Exploring a minibinder interface on an acyl carrier protein

The target was an acyl carrier protein from Actinomycetes, possibly one domain of a larger chain. Such proteins hold growing acyl chains during biosynthesis. The site was a patch of helices and loops mixing hydrophobic side chains, small polar ones and arginines.

Target sequence: PAAISGQGASALHTRLRDLSRGERHRALLQTVRAEAAAVLGHPSAEFVEPERAFRELGFDSATAIEMRNRLNASTGLRLSTTLIFDYPNALVLAEHLHDELFGPDELDDDARIRQALAEISPARLRAAGLLDALLRLADGTGDDAEPTAGEPDGTDLDGLDEDDLIRLALDSSR

The starting binder, a 68-residue helical miniprotein: SEEEEAEDALGADLIDLLWGKRDGATEEQARDLIRRIREAQRRFPGDRERYARLIDAAERALREIRAR

Here is the predicted structure of the unmutated complex.
Amino acid sequence: PAAISGQGASALHTRLRDLSRGERHRALLQTVRAEAAAVLGHPSAEFVEPERAFRELGFDSATAIEMRNRLNASTGLRLSTTLIFDYPNALVLAEHLHDELFGPDELDDDARIRQALAEISPARLRAAGLLDALLRLADGTGDDAEPTAGEPDGTDLDGLDEDDLIRLALDSSR
Amino acid sequence: SEEEEAEDALGADLIDLLWGKRDGATEEQARDLIRRIREAQRRFPGDRERYARLIDAAERALREIRAR
Repeated sequence: PAAISGQGASALHTRLRDLSRGERHRALLQTVRAEAAAVLGHPSAEFVEPERAFRELGFDSATAIEMRNRLNASTGLRLSTTLIFDYPNALVLAEHLHDELFGPDELDDDARIRQALAEISPARLRAAGLLDALLRLADGTGDDAEPTAGEPDGTDLDGLDEDDLIRLALDSSR
Repeated sequence: SEEEEAEDALGADLIDLLWGKRDGATEEQARDLIRRIREAQRRFPGDRERYARLIDAAERALREIRAR
């Protein structure tokens, strides 16, 4: 979309353009959290929980307007002055920013990806060396098993005991 | 700019109304804000749709205040 005013792409838009949707969302979420922390005088984004309402974090009308103005500058958008009320936590706001920056492109990309996958023969995937990776992604997508692609979020490898991991592996081997 | 400052002031007042509508906001405050937003809409016709959205939000707040 051409929601970016004046200068072609902002530095943020340019960095995000070539990323996947998931990577864009994570980067926008981190940007929103960092800007909110700065507006509130916190030293880092970790003080802004993604699902915690901005009002509960201490925003008032003045900081809500400041946040909107900071986001206009970083995204190149012209966001509503009631932004922080309309999108009341960082998670929802980041999704809105993604839609404003890439909405038509995201929809086009999803349709193109689905069509491409429907049209690629298994023989072509095998010849490109991609078939095994595609099948692993299809098996691992959305279940409780950790992706083998090194999902290093660091969350709670310690939170799963060995019995859970063994049971999960046995279930997947069937 | 003068338009940006006016829009920021109206937005801040609208956020105050929306966040305080149960306990602190009065019907008179909501009606006054709606009037000021409509005046800004007439003064800055290039942003007519943006101000229409603000009017919509303020009118919803007024309805909730009246329902108390």

The binder's first helix laid L14, I15, L18 and W19 against a surface that included target S61, T82 and F85. Binder E7 and D8 paired with target R68, and binder D47 with target R78. Each mutant was made from the best design so far, the incumbent, and compared with it. All structures and binding effects here were computed, so however believable they seem, none was measured.

The first mutant, G11→S with I15→N, came out far behind in the prediction. Binder I15 had rested against target S61 and T82, while G11 grazed target I65 and T81. No reliable bound arrangement emerged for the mutant. Burying a polar amide may have been costly, as may adding a side chain at glycine's position, but the two could not be separated.

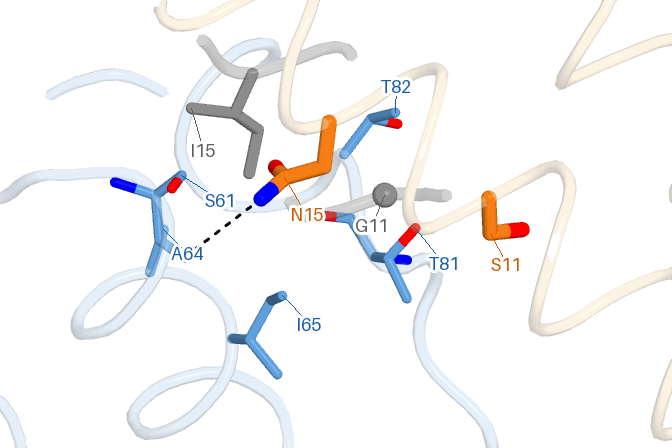
Binder I15→N and G11→S near target S61, I65 and T82, with old side chains gray, new ones orange and target residues blue. These views use one predicted model apiece and draw its polar contacts as dashes; some don't hold up in repeat predictions, and the text doesn't count them.

With I15→L and R50→E, predicted binding was improved. Leucine kept the contacts with target S61 and T82 and also reached I65, suggesting a better hydrophobic fit. On the third helix, R50 had hydrogen-bonded to the target backbone while sitting near the like charges of R68 and R78. E50 instead hydrogen-bonded to target S80. Binder W19 lost its backbone hydrogen bond to target R55 and its contact with F59. Either replacement could have supplied the gain, and both entered the incumbent.

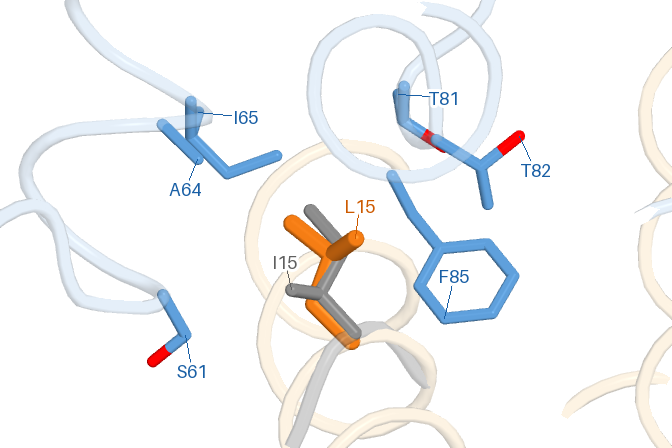
Binder I15→L near target S61, I65 and T82, with the old binder overlaid on the new pose.

D8→N together with D23→E left predicted binding essentially unchanged. On the first helix, N8 still touched target I65 but lacked the aspartate's salt bridge to R68 and hydrogen bond to N69. Loop position 23 made no lasting contact in either form. The charge at position 8 therefore seemed dispensable, and the incumbent stayed.

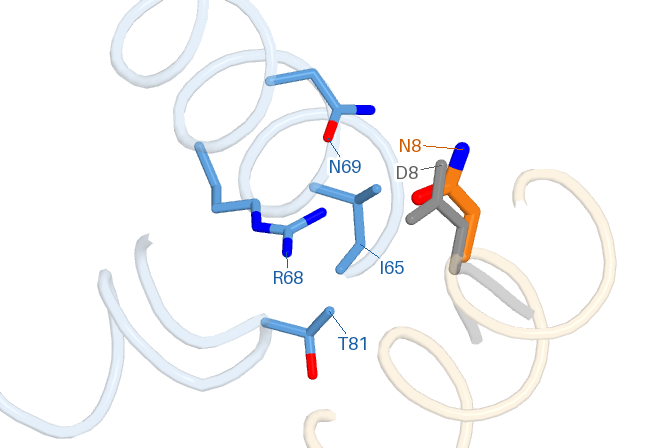
Binder D8→N beside target I65, R68 and N69.

Pairing D23→E with R53→D gave a poorer predicted binder. R53, on the third helix, had only brushed target S80, and D53 made no steady contact. Elsewhere, the salt bridges from binder D8 to target R68 and binder D47 to target R78 disappeared, so the cost may have been indirect. The pair was dropped.

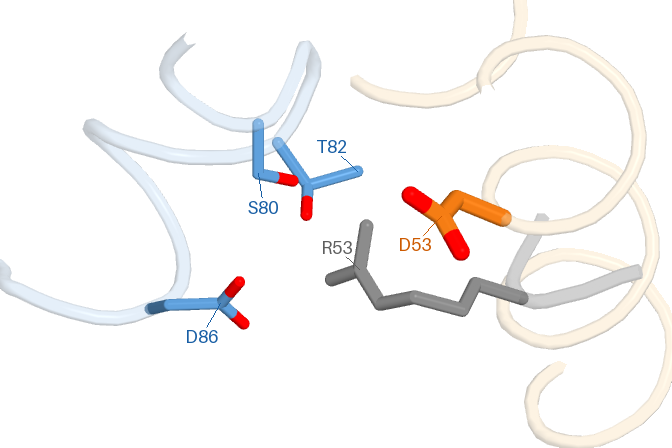
Binder R53→D with target S80, T82 and D86.

A12→N and E50→K were computed to be strongly unfavorable. Binder A12 had skimmed target S61 and I65, whereas the larger asparagine pressed against I65. K50 gave up the hydrogen bond to target S80 and sat near positively charged R78. The binder shifted, and its D8 lost hold of target I65 and N69. Crowding at position 12 may have contributed, and neither replacement was kept.

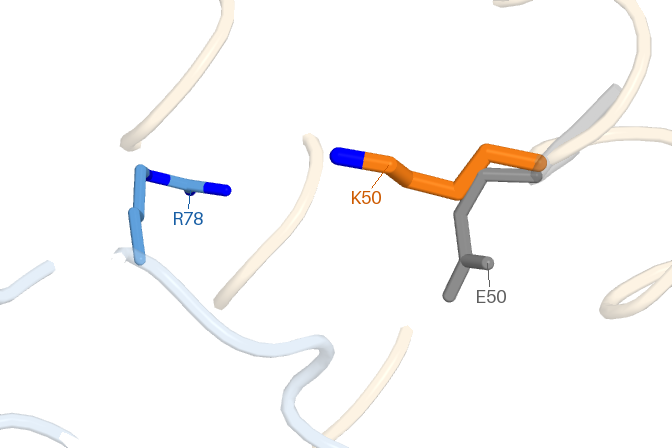
Binder E50→K near target R78, with the old binder overlaid on the new pose.

The mutant carrying L15→K and E64→Q was predicted to destabilize the complex severely. Binder L15 had nestled among target S61, I65 and T82, while E64 had no regular partner on the target. The mutant could not be placed with confidence. A charge in leucine's snug position was the likelier cause, and the incumbent was retained.

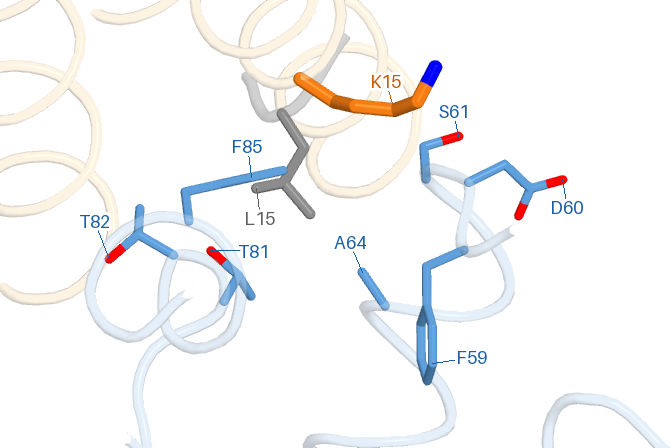
Binder L15→K among target S61, A64, T82 and F85.

L15→M plus L18→M made little difference to predicted binding. M15 kept leucine's partners and added target A64 and F85, while M18 touched T82 as well as F85. Flexible hydrophobic side chains evidently fitted here, although their wider reach brought no net advantage. Both leucines stayed.

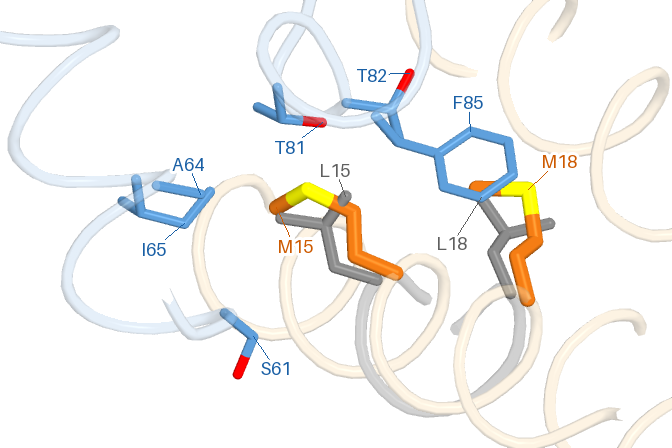
Binder L15→M and L18→M against target A64, I65, T82 and F85.

Predicted binding was sharply reduced by L10→F with E50→K. Binder position 10 had no steady target contact before or after. K50 lost the hydrogen bond to target S80 without finding another partner, and binder D47 lost its salt bridge to R78. Lysine had now appeared at position 50 in two rejected mutants, though never alone.

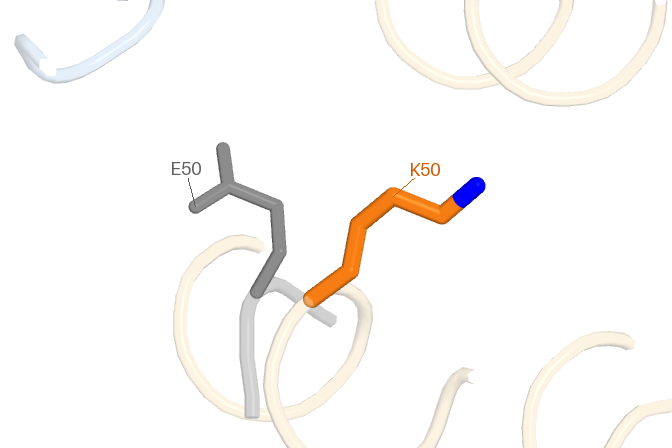
Binder E50→K, with the old binder overlaid on the new pose and no target residue near enough to draw.

L18→D combined with E50→L produced a much poorer predicted binder. Binder L18 had leaned on target F85, and E50 had bonded to S80, but the mutant found no convincing pose. A carboxylate is a poor substitute for leucine beside an aromatic ring, and leucine's side chain cannot hydrogen-bond. Either might have mattered, and both were discarded.

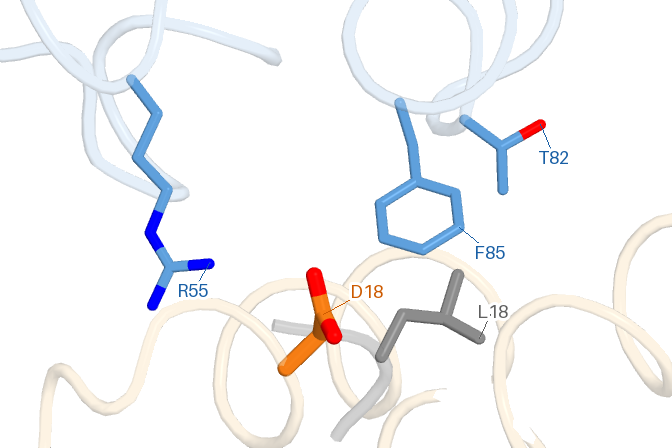
Binder L18→D near target R55, T82 and F85.

D8→F and D47→G came out behind in the prediction. Binder F8 lay against target A62 and I65 but lacked the polar links to R68 and N69. Glycine in the binder's loop removed the salt bridge to target R78. The new hydrophobic contact apparently did not cover these losses, so the incumbent remained.

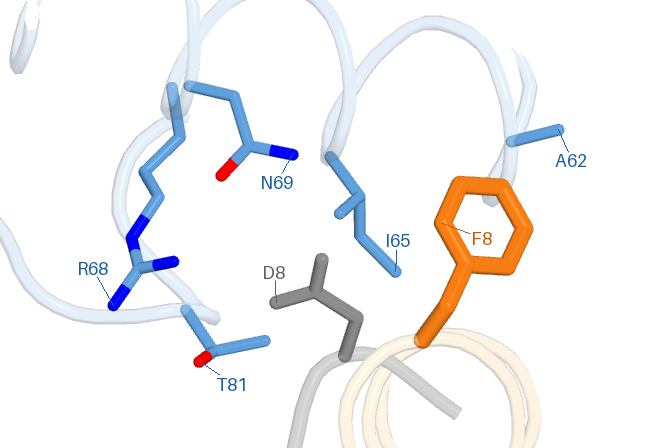
Binder D8→F beside target A62, I65, R68 and N69.

G11→A with D16→E was computed to be highly unfavorable. Binder A11 made firmer contact with target T81 than glycine had, and E16 preserved the hydrogen bond to S61 while also resting against it. The contacts did not explain the drop. Even a methyl group at position 11 might hinder the helix's close approach, but that was not isolated. Neither replacement was carried forward.

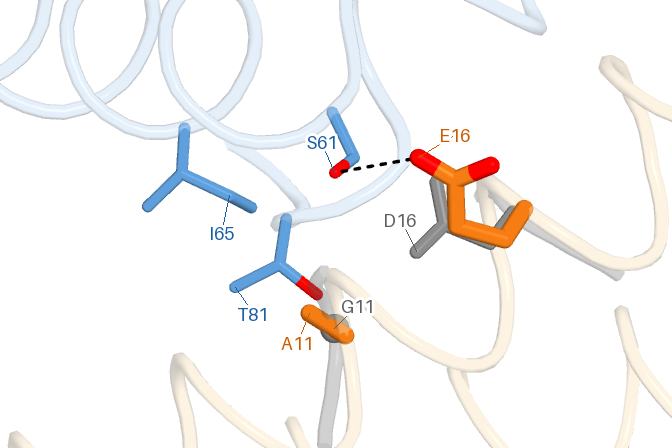
Binder G11→A and D16→E facing target S61, I65 and T81.

D8→R and R53→N were predicted to destabilize the complex greatly. Binder R8 only grazed target I65 and E66, losing the links to R68 and N69, and N53 had no steady partner. The salt bridge between binder D47 and target R78 also vanished. A long cation probably suited the neighborhood of target R68 poorly, and the mutant was set aside.

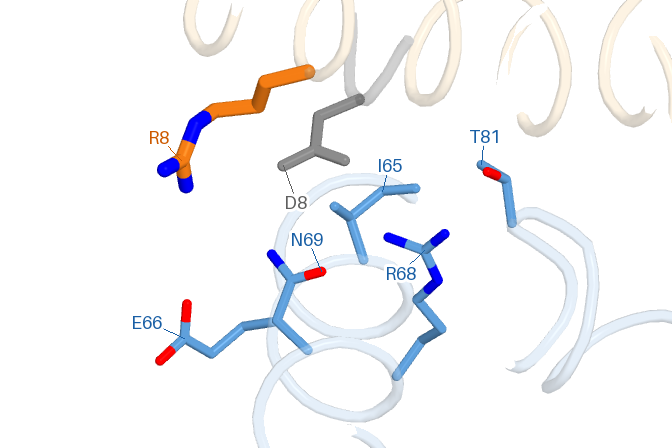
Binder D8→R near target I65, E66, R68 and N69.

After W19→E and K21→F, predicted binding was drastically reduced. Binder W19 had spread across target R55, D60, S61, A64, I84 and F85, whereas K21 had no persistent contact. No trustworthy pose was obtained. Losing the broad indole ring was the most plausible explanation, and the incumbent stood.

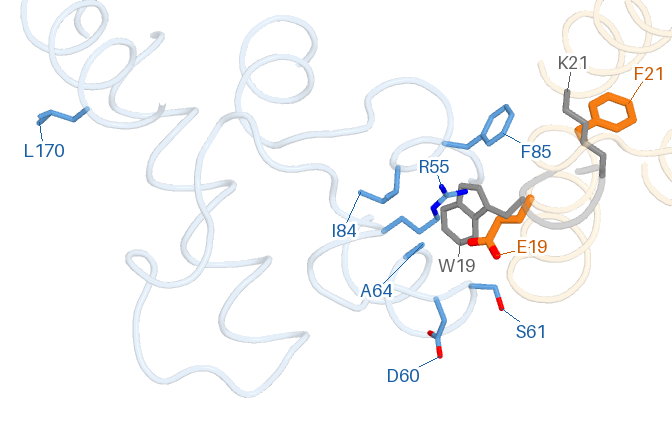
Binder W19→E and K21→F with target R55, D60, I84 and F85.

L15→I alongside A30→L came out well behind in the prediction. Binder I15 touched target S61 and T82 but no longer I65, mirroring the earlier switch to leucine. Position 30, on the second helix, stayed clear of the target, though a larger residue there could have disturbed the binder's fold. The result was consistent with a preference for leucine over isoleucine, and L15 and A30 stayed.

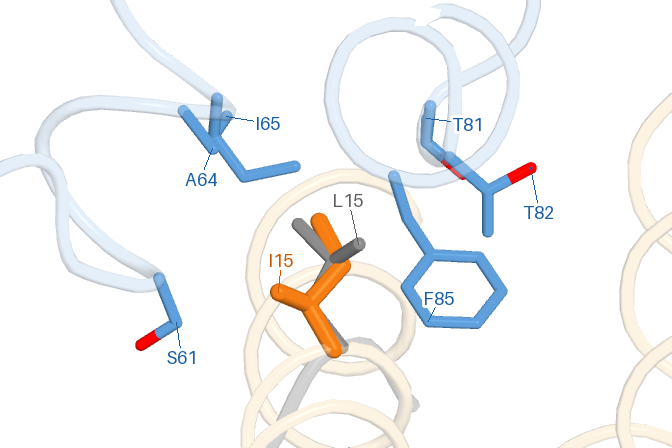
Binder L15→I near target S61, I65, T82 and F85.

D23→E with R60→E yielded a better predicted binder. Neither binder position touched the target steadily before or after, so direct contacts offered no explanation. Since D23→E had appeared in earlier mutants without a gain, the charge reversal on the third helix was the likelier contributor, perhaps through longer-range electrostatics. Both joined the incumbent.

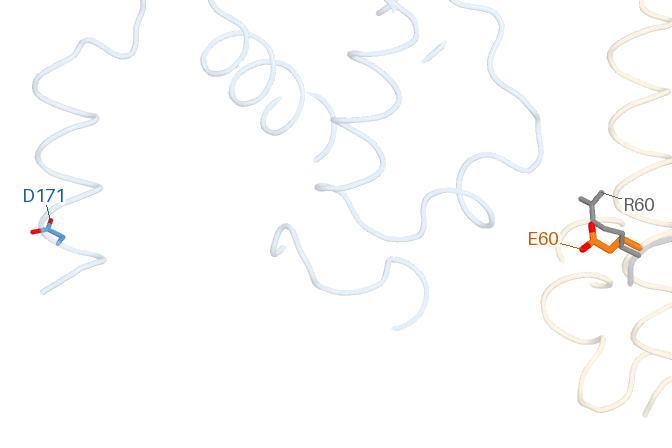
Binder R60→E with target D171.

D8→N and E50→R were together predicted to stabilize the complex. Binder N8 gave up the salt bridge to target R68 but kept its contact with I65 and, this time, the hydrogen bond to N69. E50 had by now only a glancing contact with target S80 and T81. The restored arginine lay against target R78 despite their like charges, and binder E3 gained a salt bridge to R78. Nearby acids may have offset the repulsion, so positive charge alone could not explain the earlier lysine results. Both replacements were adopted.

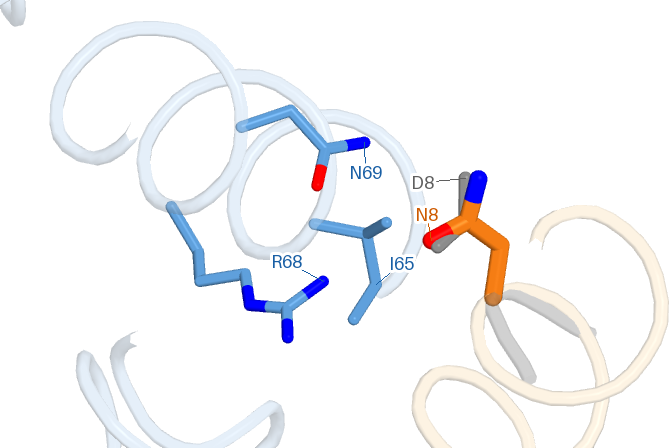
Binder D8→N next to target I65, R68 and N69.

L15→Q with D16→N was computed to be very unfavorable. Binder L15 had contacted target S61, I65, T82 and F85, while glutamine reached only S61 and A64. N16 kept the hydrogen bond to target S61, which pointed to the lost hydrophobic contacts as the probable cause. The incumbent was kept.

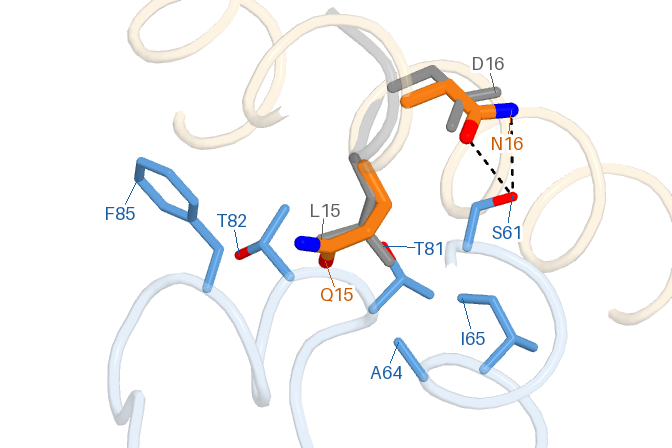
Binder L15→Q and D16→N near target S61, A64, I65 and F85.

The best design overall thus differed from the start by D8→N, I15→L, D23→E and R60→E, with position 50 back at arginine. It came out far ahead of the start in the prediction, with a confidently modelled interface.

Final sequence: SEEEEAENALGADLLDLLWGKREGATEEQARDLIRRIREAQRRFPGDRERYARLIDAAEEALREIRAR

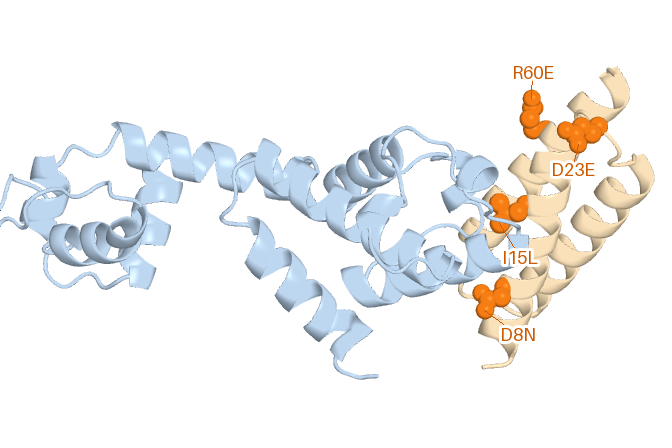
The final complex, with the target pale blue, the binder pale orange and side chains that differ from the start as orange spheres.

The predictions favored a hydrophobic face on the binder's first helix: L14 against target T82, L15 reaching S61, I65, T82 and F85, L18 against T82 and F85, and W19 spanning R55, D60, S61 and F85. Methionines were tolerated together at 15 and 18, but every mutant with a polar or charged replacement at 15, 18 or 19 fared much worse. Glycine at 11 and alanine at 12 looked safest left small.

Around that core, the predictions favored asparagine or aspartate at binder position 8 near target N69, D16 bonding to S61, and acids at 3, 7 and 47 facing target R68 and R78. Position 50 accepted arginine or glutamate, and glutamates at 23 and 60 accompanied a gain. Mutants with a bulky residue at 8, lysine or leucine at 50, or a replacement for R53 all fell behind. Because replacements always came in pairs, each of these preferences remains an inference.